# Tuning a nanobody against a DUF4313 protein

The starting design is a 125-residue nanobody that lays its long CDR3 loop along a β-strand of its target, a DUF4313 domain-containing protein from Bacteroidales. Every structure and binding outcome here is a computational estimate, and none has been measured.

Target sequence: MTGMHEKYSWEGIKFEIVFEDSQGNPLDAENMVFRFIYRDEAGQSCIISQNGDERINCVFRDGKLIGIFEPNTFRRGILTVERRFCREDPDFEKGYCPYGRQEATNIKII

Starting nanobody: QVQLQESGGGLVQAGGSLRLSCAASGRSVNDFVMGWFRKAPGKEREFVAAIQRGGDTTYYADSVKGRFAFSRDNAKNTVYLQMNSLKPEDTAVYYCVAIEAKSSGPNRERIREYWGQGTQVTVSS

Computed backbone of the complex, before any changes:
């Protein structure tokens, strides 16, 4: 009821990824560096990331950054996400800085 | 809404120390990934340090590891960057950043960045 969006496991899922300044104005997402790691309750996981021209499971289209999960990427349950930003941390393979722990999204796989 | 104010910059001789502060108002620093970035003339803005949202794990750029220490004081709603063994190449404007992310609205991930105005650090040889 409070914003949970249910998706069947066989649906494709698209969502916009928006970066904003302190006033809520959109920033140019095309050059943002990030890695988001999504997990369901059945042990499936999927990465959405951008680093320069390299994009994994996302596209930049019509001025918008769109995350995409192919059908059957997840099996069931509330998706959680671990978000990582920035680069140039040589202690990590791609230099991403963790945002924090896994957090629930508003997407549930049914 | 969170507003960030950096302080503690200045002129220091090589080998010296400075402690930068970033005081937040409006919301708790513990609700964000807090970070420090720096911009030197002729160079791209670069990551310096970050602290985990709601935790104590810190991350550092290789160029400052072992010399800089990031900390958070929740009671004062302030984060600090202790900079030791300073080198001329550390000369830059240092920016405090708060990053907030959450799933919001239908089909939307929102990442909001709050930046301070910066504080100048100059390290003379």
């Amino acid at each position: 009821m409070t914003g949970m969006h249910e998706k069947y496991s066989w649906e494709g899922i698209k969502f916009e990824i928006v970066f904003e300044d302190s006033q809520g104005n959109p920033l140019d997402a095309e050059n943002m560096v990030f890695r988001f790691i999504y997990r369901d309750e059945a042990g499936q996981s999927c990465i959405i990331s951008q680093n320069g021209d390299e994009r994994i499971n996302c596209v930049f289209r019509d001025g918008k950054l769109i995350g995409i999960f192919e059908p059957n990427t997840f099996r069931r349950g509330i998706l959680t996400v671990e978000r990582r930003f920035c680069r140039e941390d040589p202690d990590f393979e791609k230099g991403y800085c963790p945002y924090g722990r896994q957090e629930a999204t508003n997407i549930k796989i049914i | 809404q969170v507003q960030l104010q950096e302080s503690g910059g200045g002129l220091v001789q090589a080998g010296g120390s400075l402690r930068l502060s970033c005081a937040a108002s409006g919301r708790s620093v513990n609700d964000f990934v807090m970070g420090w970035f720096r911009k030197a003339p002729g160079k791209e803005r670069e990551f310096v340090a970050a602290i985990q949202r709601g935790g104590d794990t810190t991350y550092y750029a290789d160029s400052v590891k072992g010399r800089f220490a990031f900390s958070r004081d929740n009671a004062k709603n302030t984060v600090y960057l202790q900079m030791n063994s300073l080198k001329p190449e550390d000369t830059a404007v240092y920016y405090c950043v708060a990053i907030e992310a959450k799933s919001s609205g239908p089909n939307r991930e929102r990442i909001r960045e709050y930046w301070g105005q910066g504080t100048q650090v100059t390290v003379s040889s």

Numbering is sequential along each chain, without an antibody scheme. Binder N107, E109, I111 and E113 pair backbone to backbone with the target stretch from E16 to S22. The E109 side chain reaches target Y38 and R83, while I111 nestles among target F19, F36 and F85. Nearby, CDR1 and CDR2 meet target P98, Y99 and E103.

## E109K

Is binding impaired by E109K? Yes, it is predicted to weaken, so the starting design remains the running best.

The original glutamate forms a salt bridge with target R83 and a hydrogen bond with Y38. With lysine, no reliable complex emerges, plausibly because a positive charge now faces the arginine.

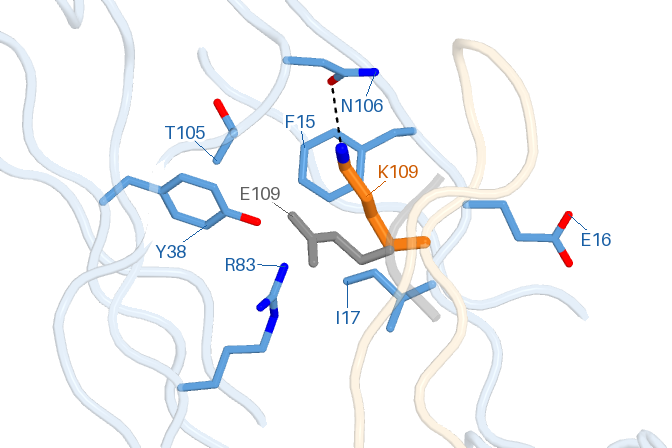
E109K, with the old side chain in gray, the new one in orange and target residues including Y38 and R83 in blue. Throughout, dashed lines are the polar contacts of just the one model drawn; the description keeps to bonds found in a majority of the models.

## G105I

Does G105I make the association less stable? No, the modelled association becomes more stable, and the mutation is carried forward.

This CDR3 glycine offers only a backbone hydrogen bond to target N106. Isoleucine keeps it and also rests against target F15 and I107. Covering that hydrophobic patch seems to outweigh a lost contact between binder A101 and target F85.

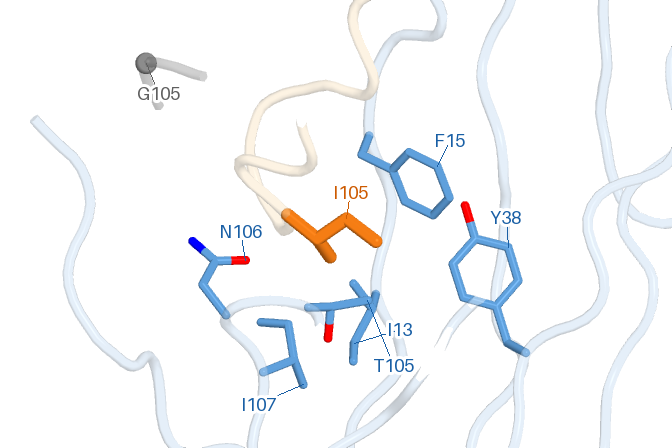
G105I near target F15, N106 and I107, with the old binder overlaid on the new pose.

## Y59L

What does Y59L do to binding? Little, by prediction, so the running best keeps its tyrosine.

In CDR2, Y59 now touches target P98 and Y99, whereas leucine reaches only P98. The ring's extra contact appears to contribute little.

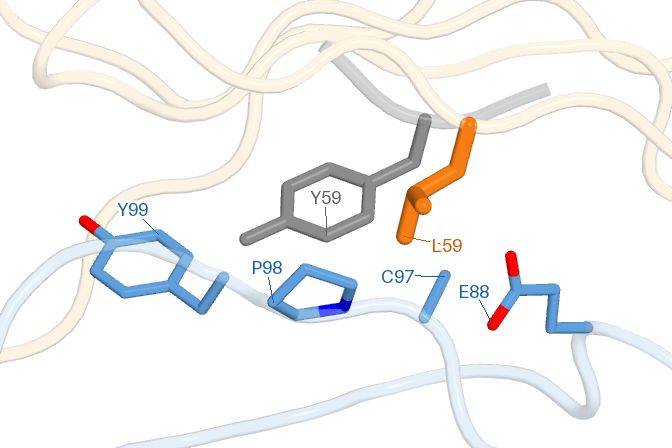
Y59L beside target C97, P98 and Y99.

## I51L/I111H

What is the expected outcome of I51L/I111H? Binding is predicted to fall sharply, and neither mutation is kept.

Binder I51, in CDR2, has no consistent target contact, while I111 sits against target F19, F36 and F85. The variant cannot be placed with confidence. Polar histidine among phenylalanines is the likelier culprit, though the mutations are not tested separately.

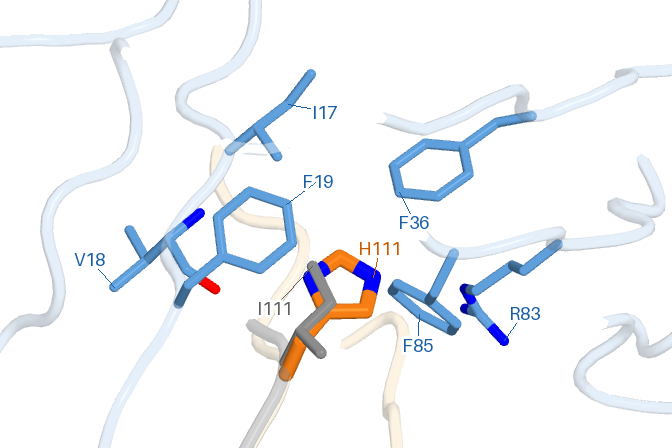
I111H among target F19, F36 and F85.

## I99S

Should I99S be considered a gain-of-binding variant? No, it loses much of its predicted binding and is set aside.

Binder I99, at the base of CDR3, leans on target F85, which binder I111 also touches. Serine yields no dependable pose. A small polar side chain probably leaves this hydrophobic cluster incomplete.

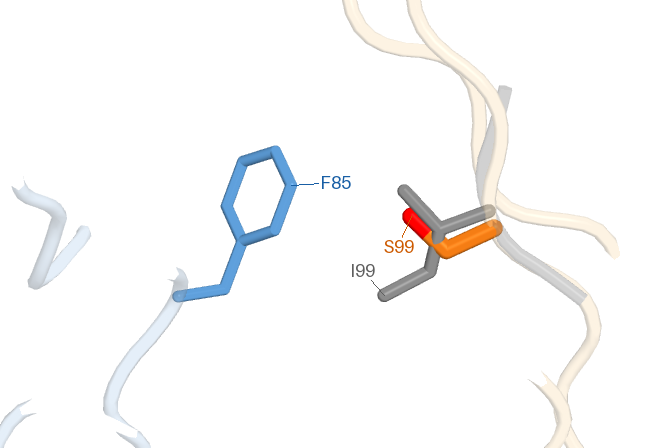
I99S next to target F85.

## E109L/I111V

Does binding suffer with E109L/I111V? Yes, the computed loss is large, and the running best stands.

Leucine cannot reproduce the glutamate's bonds to target Y38 and R83, and valine offers target F19, F36 and F85 less surface than isoleucine does. Either change, or both, could explain why no convincing complex forms.

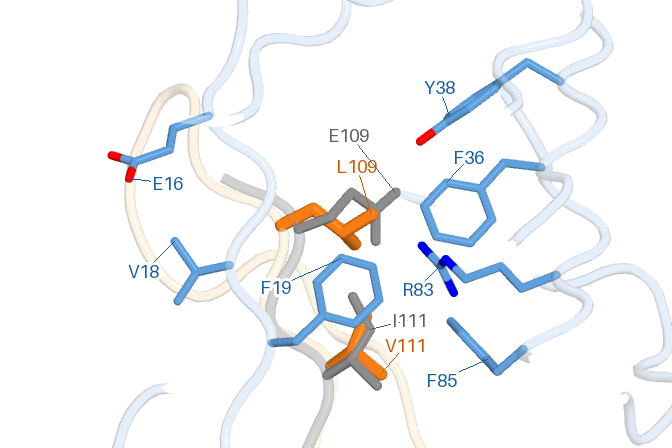
E109L/I111V with target F19, F36, Y38, R83 and F85.

## Y59Q/P106I

Is the association destabilized by Y59Q/P106I? Yes, it is predicted to be far less stable, so both mutations are dropped.

Binder Y59 lies against target P98 and Y99, and P106 in CDR3 against target H5. The variant has no trustworthy pose to inspect. Losing proline may loosen the loop, but glutamine may also suit position 59 less well than the tolerated leucine.

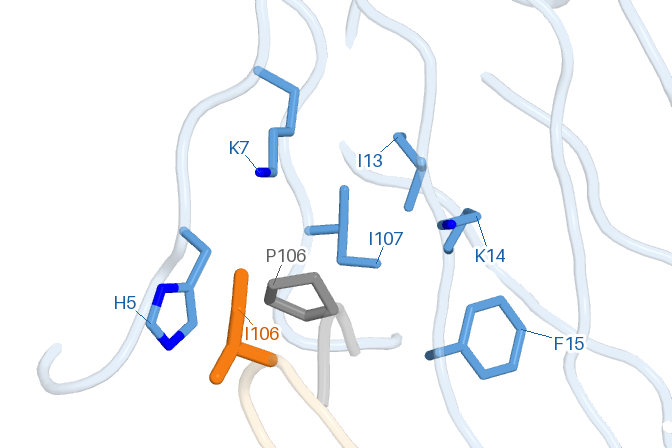
P106I near target H5, K7 and F15.

## V33A

How does V33A affect binding? It improves predicted binding and joins the running best.

Valine and alanine at this CDR1 position both touch target Y99, and elsewhere binder E113 loses a salt bridge with target R87. These contacts do not explain the gain.

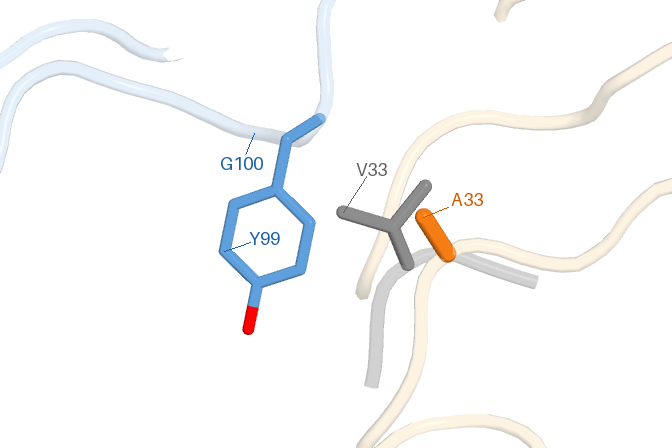
V33A beside target Y99 and G100.

## A101Y/S104L

What should we expect from A101Y/S104L? Much weaker modelled binding, so this CDR3 pair is left behind.

Binder A101 fits against target R83 and Y99, with a backbone hydrogen bond to the latter. Tyrosine contacts R83 and F85 but lets go of Y99 entirely, suggesting it is too bulky. Binder residue 104 only grazes target N106 either way, though its role is not isolated. A new contact between binder P106 and target I107 does not compensate.

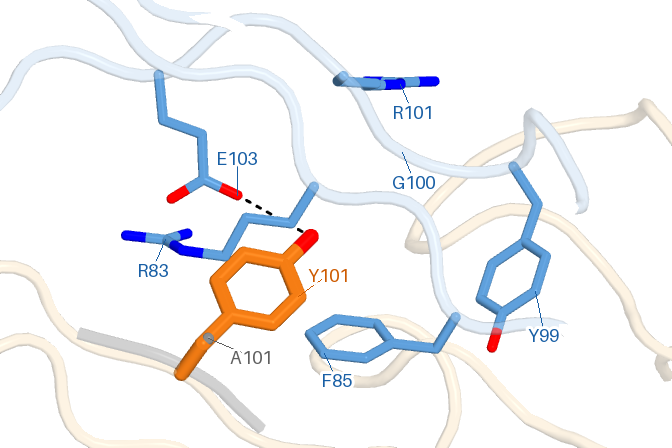
A101Y among target R83, F85 and Y99.

## E109M/I111F

Does E109M/I111F count as a gain in binding? No, the prediction is a steep loss, and the running best is unchanged.

Methionine removes the charge that pairs with target R83, while phenylalanine may crowd the target's aromatic cluster around binder position 111. With no well-defined complex, the blame cannot be divided.

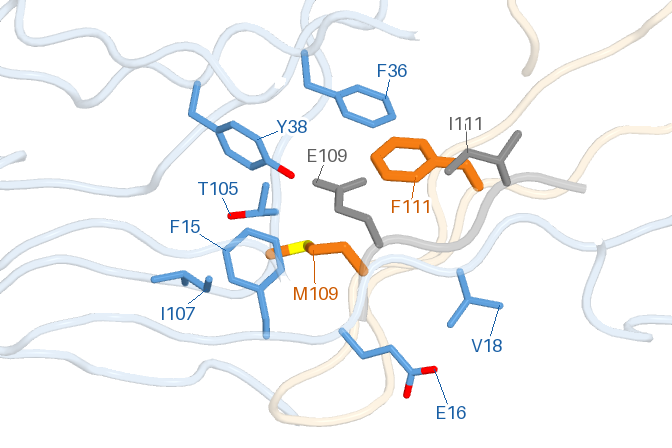
E109M/I111F with target F15, V18, F36 and Y38.

## E109T

Is binding impaired by E109T? Yes, severely in the prediction, so glutamate stays.

Threonine preserves the backbone pairing with target E16 and V18 and still touches F15 and I17. However, it loses F36 and Y38, and the R83 salt bridge becomes a hydrogen bond. New contacts from binder R110 and R112 to target E20 and D21 do not rescue it. Strand pairing apparently needs the support of glutamate's reach and charge.

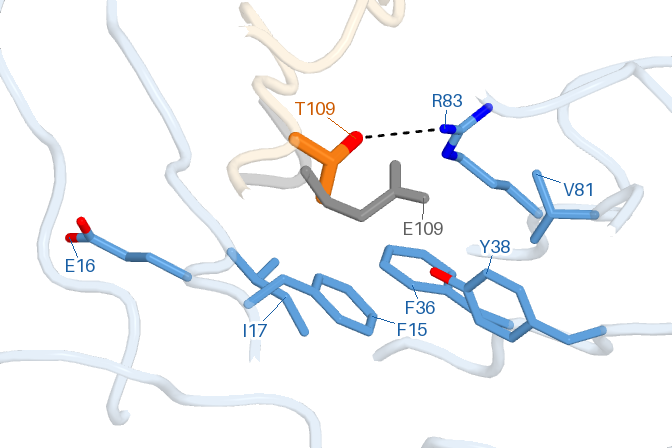
E109T with target F15, I17, Y38 and R83.

## G55L/E113Y

Does G55L/E113Y make the complex less stable? No, its computed stability rises, and both mutations are adopted.

In CDR2, leucine reaches target R101 where glycine had no lasting contact. In CDR3, tyrosine retains the backbone pairing with target E20 and S22 and trades contact with L27 for F19. Binder Q52 also settles against target P98. Added nonpolar contact at either site could account for the improvement.

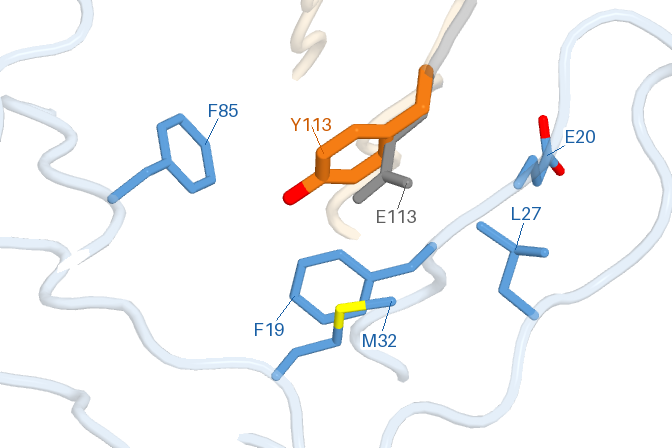
E113Y near target F19, E20 and L27.

## I105N

What does I105N do to binding? It weakens it in the model, so isoleucine remains.

Binder I105 now touches target F15, Y38 and I107 and hydrogen-bonds through its backbone to N106. Asparagine holds none of these steadily. Binder S103 and E109 also lose their packing against target T105 and Y38, respectively. This supports the idea that the patch prefers a hydrophobic partner.

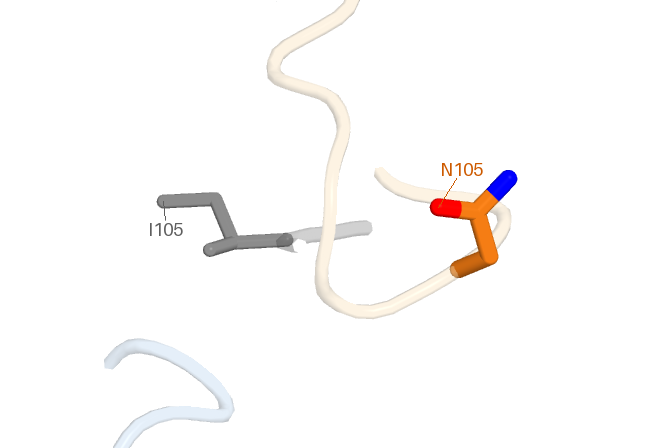
I105N, with the old binder overlaid on the new pose and no target residue near enough to draw.

## R53K/S104E

What is the expected outcome of R53K/S104E? Binding is predicted to improve, making this variant the running best.

In CDR2, lysine keeps arginine's salt bridge with target E103 and its packing and backbone pairing with Y99, but gives up a further hydrogen bond to Y99. Binder residue 104 still only brushes target N106. A salt bridge appears between binder R110 and target E20 and may help, but the local contacts give neither mutation clear credit.

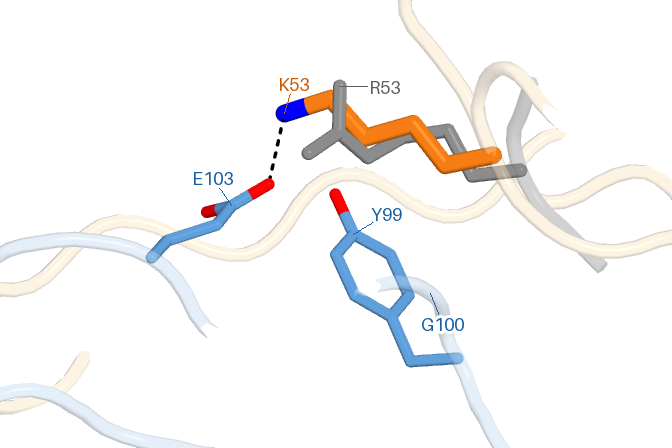
R53K beside target Y99, G100 and E103.

## A101G/E109D

Is A101G/E109D a gain-of-binding variant? No, predicted binding drops greatly, and the pair is discarded.

Aspartate retains the backbone pairing and the bonds to target Y38 and R83, yet no longer packs against I17 or Y38. Glycine keeps its backbone hydrogen bond to target Y99 but loses alanine's close fit against R83 and Y99. Polar bonds alone seem insufficient when the surrounding packing thins.

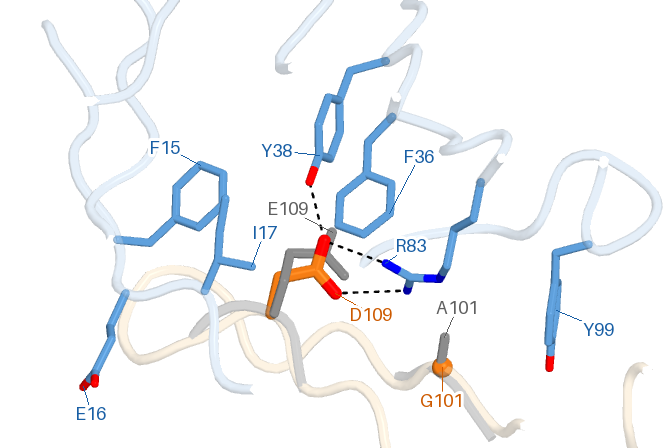
A101G/E109D with target I17, Y38, R83 and Y99.

## L55D/A101G

Does L55D/A101G make the association less stable? Yes, modelled stability declines, and neither mutation is retained.

Aspartate stays against target R101 and adds a salt bridge to it. Glycine, however, loses target Y99 and only skims R83 and E103. Binder K53 and E109 lose packing against target Y99 and I17, and binder R110 loses its bridge to target E20. Both variants containing A101G fare worse, which suggests that alanine's methyl group matters, although neither isolates it.

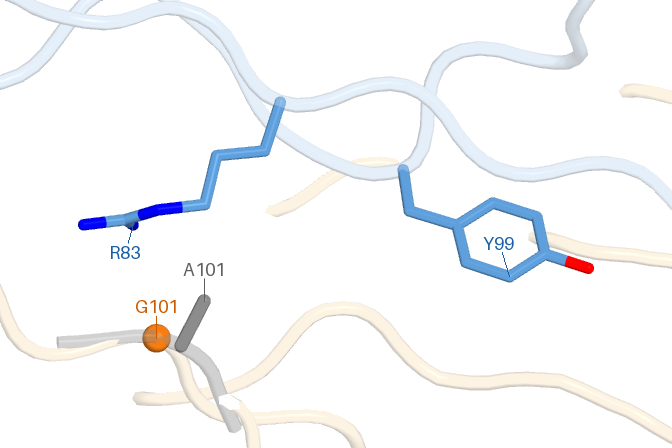
A101G near target R83 and Y99.

## V33A/R53K/G55L/S104E/G105I/E113Y

The best design overall combines these mutations. It is predicted to bind far better than the starting nanobody, with a confidently modelled interface.

Final nanobody: QVQLQESGGGLVQAGGSLRLSCAASGRSVNDFAMGWFRKAPGKEREFVAAIQKGLDTTYYADSVKGRFAFSRDNAKNTVYLQMNSLKPEDTAVYYCVAIEAKSEIPNRERIRYYWGQGTQVTVSS

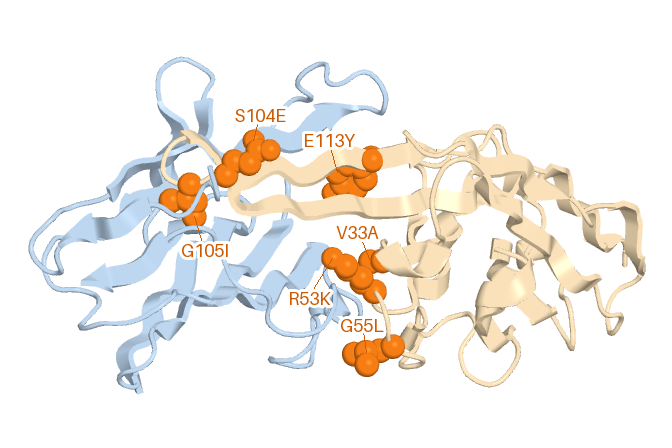
The final complex, with the target in pale blue, the binder in pale orange and the mutated side chains as orange spheres.

## What this target wants from a binder

The predictions favor a CDR3 that pairs with the target backbone from E16 to S22, anchored by glutamate at binder position 109, facing target Y38 and R83. Around it they favor isoleucine at binder position 99 for target F85, and at 105 for target F15 and I107. Isoleucine at binder position 111 and alanine at 101 also look important, though that evidence comes from paired mutations.

Elsewhere on the binder, the models prefer alanine to valine at 33, and favor L55 together with Y113, and K53 together with E104. Position 59 accepts tyrosine or leucine.

They argue against reversing or removing the charge at 109 and against small polar residues at 99 or 105. More tentatively, they discourage shortening 109 to aspartate, replacing I111 or P106, and making 101 either bulky or as bare as glycine.